A phenylalanine sits on the face of a beta sheet, offering its ring to whatever lies across it. It belongs to our target, an HTH asnC-type domain-containing protein from Bacillales.

Here is the target: MLDHIDHQILDLLRKNSRLTYTDIGKQINMSSPAVKSRIERLEDNVIKRYTIEVNNKELNKGIHGFVLFQTTKCERLTNYCEKNSNIINLWRISGESNYLAEVVCEEISELEQISKDTTHFAFSNILSVLGKYNVCDH

And here is our starting minibinder, 77 residues long: SRLRSAVRAAADAEDGSIMVKLTVYVDDDGEVERYVFLLEVEPDGTFSVFADARAAKLLRNPEVREIIEEVVRRVRQ

Predicted complex (target, then binder):
Amino acid sequence: MLDHIDHQILDLLRKNSRLTYTDIGKQINMSSPAVKSRIERLEDNVIKRYTIEVNNKELNKGIHGFVLFQTTKCERLTNYCEKNSNIINLWRISGESNYLAEVVCEEISELEQISKDTTHFAFSNILSVLGKYNVCDH
Amino acid sequence: SRLRSAVRAAADAEDGSIMVKLTVYVDDDGEVERYVFLLEVEPDGTFSVFADARAAKLLRNPEVREIIEEVVRRVRQ
Repeated sequence: MLDHIDHQILDLLRKNSRLTYTDIGKQINMSSPAVKSRIERLEDNVIKRYTIEVNNKELNKGIHGFVLFQTTKCERLTNYCEKNSNIINLWRISGESNYLAEVVCEEISELEQISKDTTHFAFSNILSVLGKYNVCDH
Repeated sequence: SRLRSAVRAAADAEDGSIMVKLTVYVDDDGEVERYVFLLEVEPDGTFSVFADARAAKLLRNPEVREIIEEVVRRVRQ
């Protein structure tokens, strides 16, 4: 069971996972060893992984798109998506389509290839970015 | 022709953005066509529009743009 201190530590790590035990201890008034002990337990039971957010344009991955899937073969689809490094997020959604995949890749053909790769077990609709906008009327 | 719209799904992303699936229906002389848009709405009020090639042409219609902007405003309320 997580206590209030565990939640404070998790919130700090969500904002900056490179905080040291000392940095966290200063913020929540705990010793570094006490913070370390809690984080190690959280890493065993609560924290699944640490990850990074990447500027994909700097990696020449400037194509950003989404794929809506409709499938009854959910395990085949999720296995495919897990193995495709261009698929950076996958959501189960409601409606006629039951999965939404977020894709970042180098070329538009890689986005189109996802539809071809999955044609035998899913219907797909590829959604490409048309533009970025701001609402004019606040 | 007549335009109708419906939000079919919404999901929150970890970075605070909201993903909205918007369907626009165009009734042209009794023939109803549906067009799907995905909106990625940022916390600062900017948004991105994703669509297939068929729906992309519909975005040129000012009424469709106004529907999208209204959806974005409602999502941020």

Nothing has been tested at the bench; all structures and outcomes are computed.

At the start, binder residues M19, L38 and F50 cover that phenylalanine, the target's F66. The binder's fourth strand also pairs, backbone to backbone, with the target between S128 and Y133. Each candidate carries substitutions in the binder and is compared with the incumbent, the best design so far.

We begin with T to R at position 46, where the fourth-strand threonine rests against target N134. The substitution is predicted to be harmless, but the incumbent stays. Arginine only grazes target Y133 and N134, and a new salt bridge from binder E14 to target R49 brings no evident benefit.

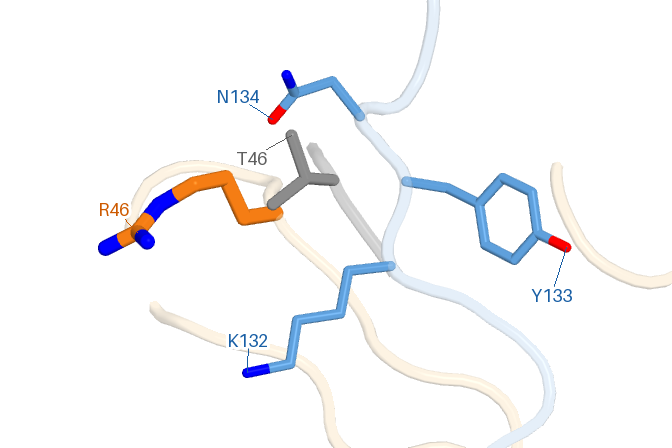
T to R at position 46, with the old side chain gray, the new one orange, and target K132, Y133 and N134 blue. Here and below, any dashes link polar atoms that lie close in one sampled model; the description keeps to bonds found in a majority of the models.

Next come R to N at position 34 and L to F at position 59. The third-strand arginine forms a salt bridge with target E96, and the first-helix leucine touches target L130. The result is a large predicted gain, and this becomes the incumbent. N34 has no lasting partner, while F59 reaches both L130 and Y133. Elsewhere, binder D12 and D52 gain hydrogen bonds to target W91 and N125. The larger ring plausibly covers a hydrophobic patch better, though this candidate cannot separate the substitutions.

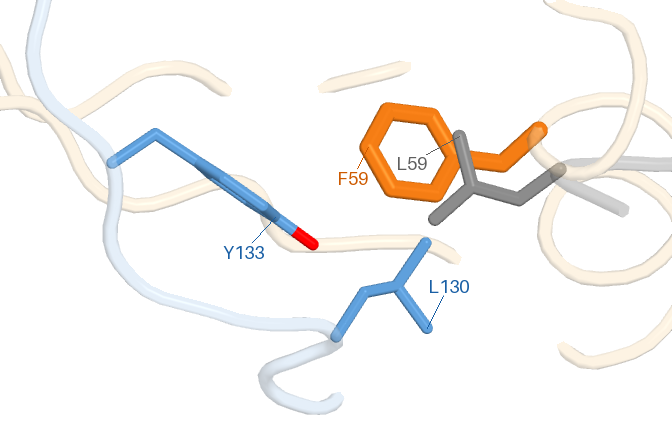
L to F at position 59, beside target L130 and Y133.

Now take D to Y at both positions 12 and 52. In the first strand, D12 bonds through its backbone to target W91; in a loop, D52 bonds to target N125. This is a far poorer predicted binder. It cannot be placed reliably on the target, so crowding by either ring is only a guess.

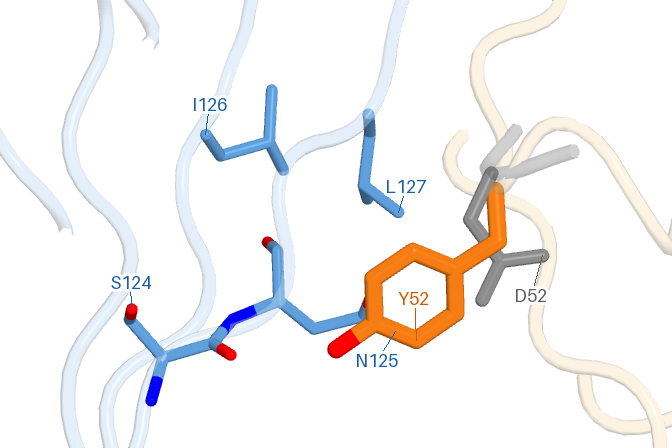
D to Y at position 52, overlaid on the earlier pose near target S124 through L127.

Consider R to K at position 8 with V to D at position 49. The first-strand arginine makes a backbone hydrogen bond to target S94; the valine pairs with target L130 and G131 and leans on Y133. Together they are expected to hurt badly. The binder sits differently, with K8 against target F123 and D49 lacking a stable contact. A charge within the paired strand probably costs too much to bury, although lysine may contribute.

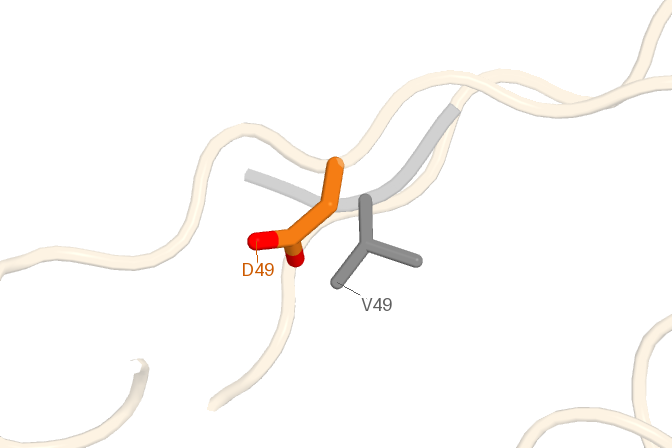
V to D at position 49, with the old binder overlaid on the new pose.

What about F to Y at position 47? This residue shares a backbone hydrogen bond with target Y133 and lies along Y133, N134 and V135. Predicted binding is essentially unchanged, and we keep phenylalanine. Tyrosine makes the same contacts, suggesting that its hydroxyl adds little.

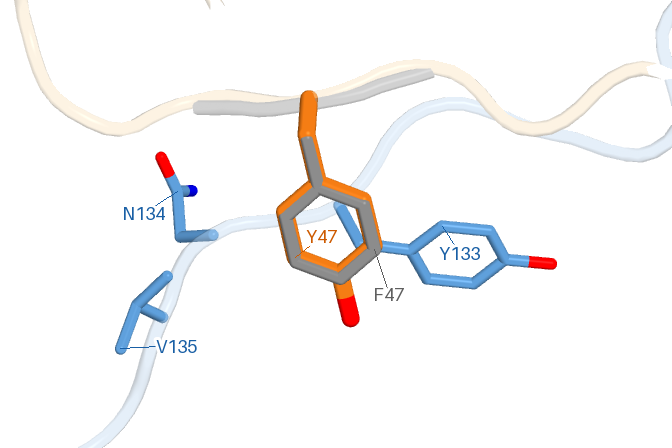
F to Y at position 47, with the old binder overlaid on the new pose, by target Y133 through V135.

Another candidate combines T to S at position 46, beside target N134, with F to L at position 59, over target L130 and Y133. The predicted loss is large. No trustworthy arrangement emerges; losing the ring is a plausible cause, but this pair alone cannot establish it.

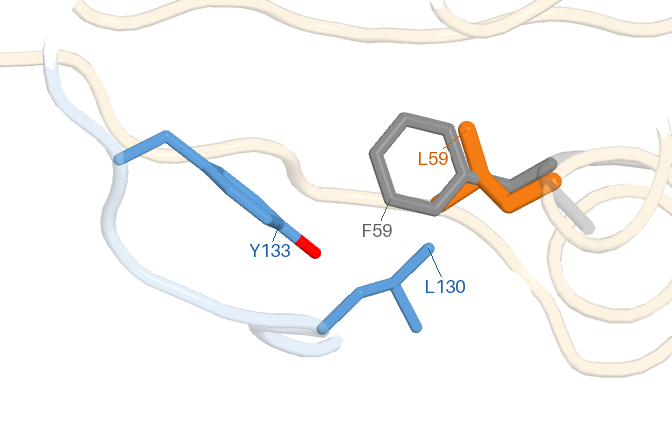
F to L at position 59, with target L130 and Y133.

We turn to A to V at position 9, where the first-strand alanine touches target I93. This is expected to help, and V9 joins N34 and F59 in the incumbent. Curiously, valine makes no persistent target contact. Binder R8 now nestles against target S94 with a hydrogen bond, and binder M19 reaches target L100, while binder D12 and K21 release target W91 and L68. Valine favors strands, so it may act indirectly by settling the binder's sheet.

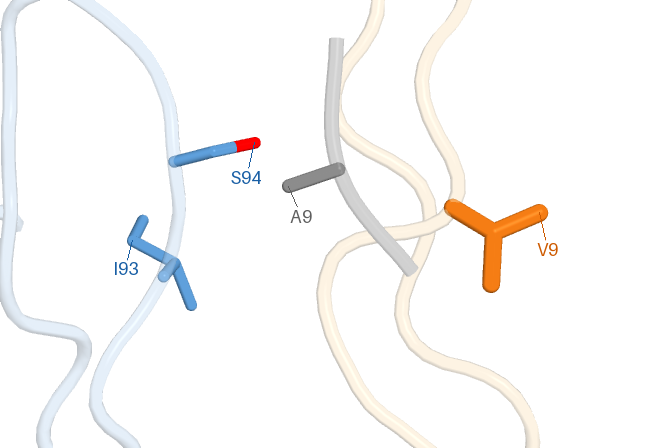
A to V at position 9, near target I93 and S94.

Next door we have R to Q at position 8, replacing the arginine that bonds to target S94. Binding is predicted to hold level, and arginine stays. Glutamine hydrogen-bonds to both the backbone and side chain of S94, so a positive charge seems unnecessary.

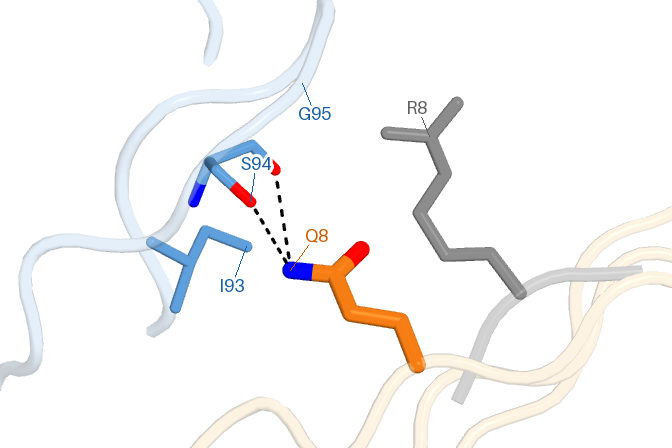
R to Q at position 8, alongside target I93, S94 and G95.

Farther along that strand is A to R at position 13, where alanine just brushes target W91. There is no clear predicted gain or loss, so the incumbent stands. Arginine lies against W91 and forms a salt bridge with target E102. However, binder M19 loses target W91 and L100, and binder E42 loses its salt bridge to target K132, so the changes may cancel.

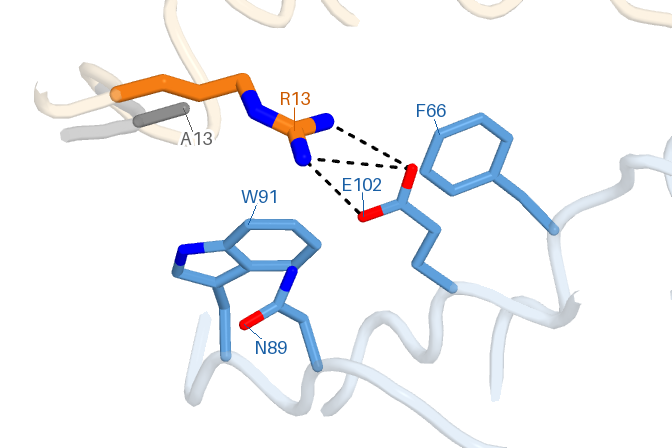
A to R at position 13, among target F66, N89, W91 and E102.

Back on the fourth strand, we pair F to M at position 47 with F to E at position 50. F47 lines target Y133 through V135, while F50 contacts H64 through F66 and L127 through S128 and V129. The pair is predicted to diminish binding sharply. There is no dependable complex to inspect, but a carboxylate would likely suit the largely nonpolar surroundings of F50 poorly. Methionine's share is unknown.

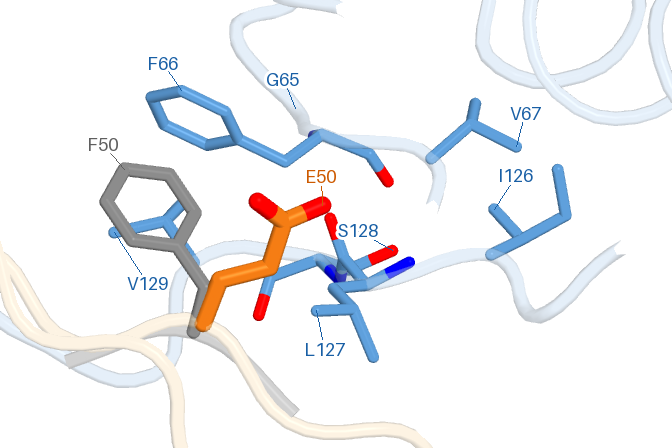
F to E at position 50, overlaid on the earlier pose near target F66, L127 and V129.

Then come M to S at position 19 and L to Y at position 38, on the second and third strands. Both original residues touch target F66 and L100, and methionine also meets W91. This is predicted to be very harmful. The binder's placement becomes uncertain; perhaps shrinking one side chain and enlarging the other spoils a fitted hydrophobic surface.

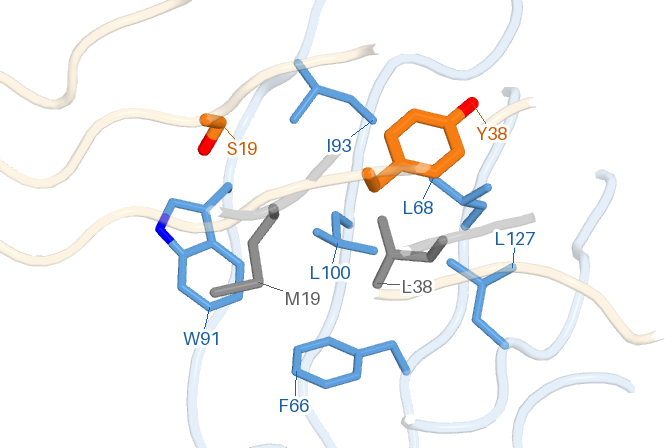
M to S at position 19 and L to Y at position 38, facing target F66, W91 and L100.

Now we combine R to A at position 8, the partner of target S94, with F to L at position 59, the partner of target L130 and Y133. We get a much poorer predicted binder. Alanine has no steady hold, and leucine keeps L130 but misses Y133. Either loss could matter, and new contacts, including binder V36 against target L68, apparently do not compensate.

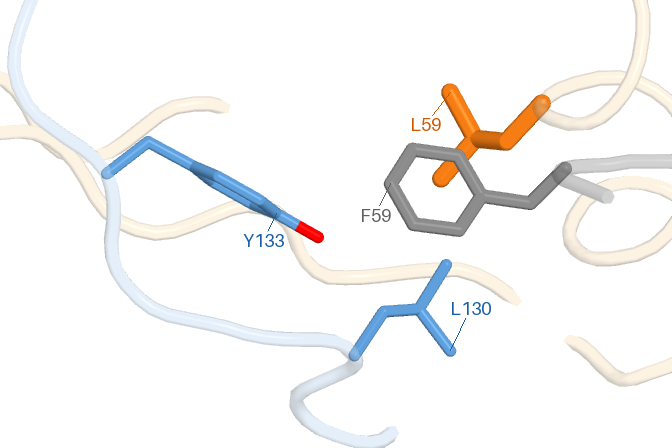
F to L at position 59, shown against target L130 and Y133.

F to Y at position 47 returns, now with V9 present, at the ring lining target Y133 through V135. It is expected neither to help nor to hurt, and is not kept. The backbone bond and side-chain contacts persist, so either ring appears to serve.

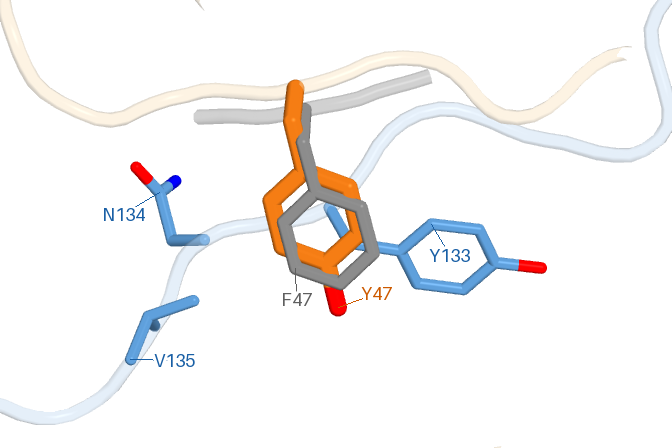
F to Y at position 47 beside target Y133 through V135, with the old binder overlaid on the new pose.

Our next candidate has K to H at position 21 and E to N at position 40. The second-strand lysine skims target E96 and S97, and the third-strand glutamate sits near the like-charged target E102. The outcome is a predicted loss. H21 meets target L68 and N40 grazes H64, but binder R8 fits less closely against target S94, and binder M19 loses target L100. Those losses may outweigh any relief from repulsion.

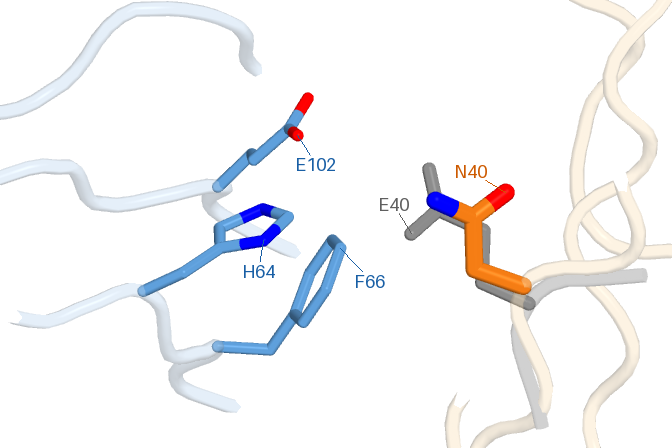
E to N at position 40, near target H64, F66 and E102.

Suppose we make R to Q at position 8 and D to W at position 52, changing the hydrogen-bond partners of target S94 and N125. This is expected to hurt severely, and no convincing complex results. Because glutamine alone is tolerated, suspicion falls on tryptophan. Like the earlier tyrosine, it may be too bulky to replace aspartate beside N125.

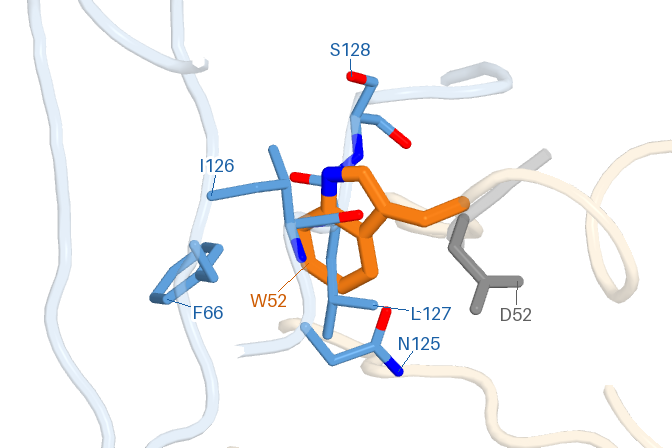
D to W at position 52, overlaid on the earlier pose near target F66 and N125 through S128.

Here is S to L at position 48, together with F to L at position 59. The fourth-strand serine lightly contacts target G131 and K132, while the ring covers L130 and Y133. The combination is predicted to diminish binding greatly. L48 rests on K132, but L59 reaches only L130, and binder E42 and D52 lose their polar links to target K132 and N125. The missing ring is again a likely contributor, though L48 may also interfere.

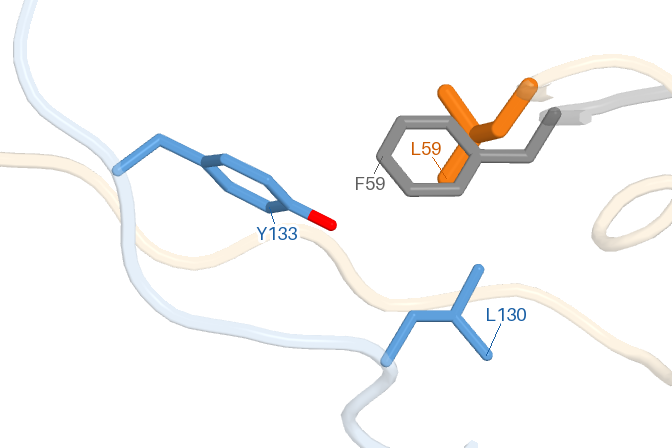
F to L at position 59, next to target L130 and Y133.

Take T to S at position 46 by itself, trimming the residue against target N134. It is predicted to be harmless, without displacing the incumbent. Serine only skirts target K132 through N134, and binder E42 loses its salt bridge. That tolerance points to leucine at 59 as the likely problem in the earlier pairing, although that design lacked V9.

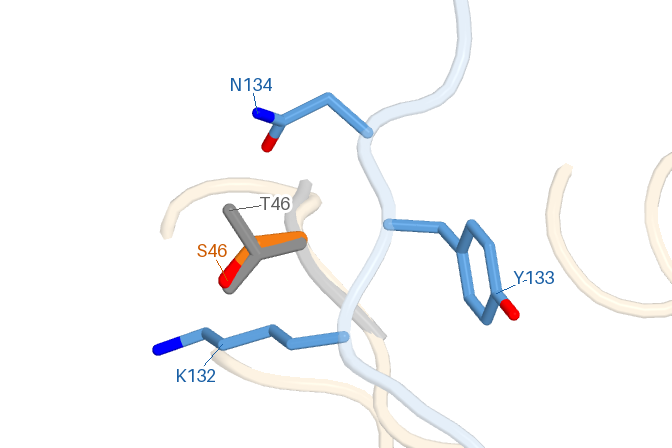
T to S at position 46, by target K132, Y133 and N134.

The best design overall carries A to V at position 9, R to N at position 34 and L to F at position 59. It is a far better predicted binder than the start, with a confidently modelled interface.

Its sequence is: SRLRSAVRVAADAEDGSIMVKLTVYVDDDGEVENYVFLLEVEPDGTFSVFADARAAKLFRNPEVREIIEEVVRRVRQ

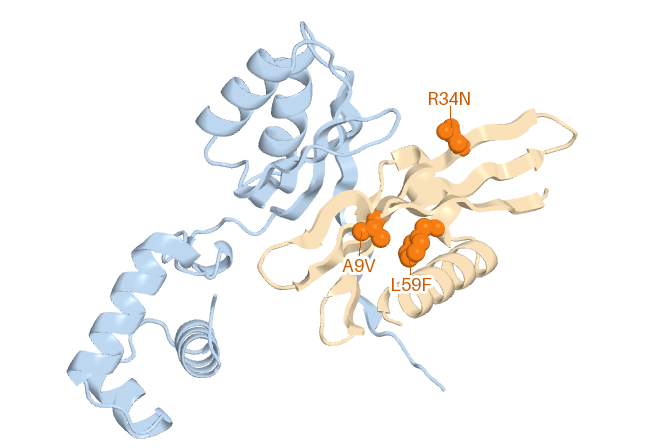
The final complex, with the target pale blue, the binder pale orange, and side chains that differ from the start as orange spheres.

So what does this target want? The predictions favor a binder strand whose positions 47, 49 and 51 pair with the target backbone between S128 and Y133, with phenylalanine or tyrosine at 47 and a nonpolar residue at 49. They favor hydrophobic cover for target F66 from binder M19, L38 and F50, and an aromatic ring at 59 spanning target L130 and Y133, though that position is never changed alone. Around this core, they favor a small hydrogen-bonding aspartate at 52, arginine or glutamine at 8 for target S94, and valine at 9, while position 46 is permissive.

What they disfavor is inferred mostly from paired substitutions: negative charge at 49 or 50, bulky rings at 52, leucine at 59, and reshaping 19 and 38 with more polar side chains. An extra salt bridge at the rim brings no predicted gain here, so the priority is to preserve the strand pairing and the hydrophobic surface around it.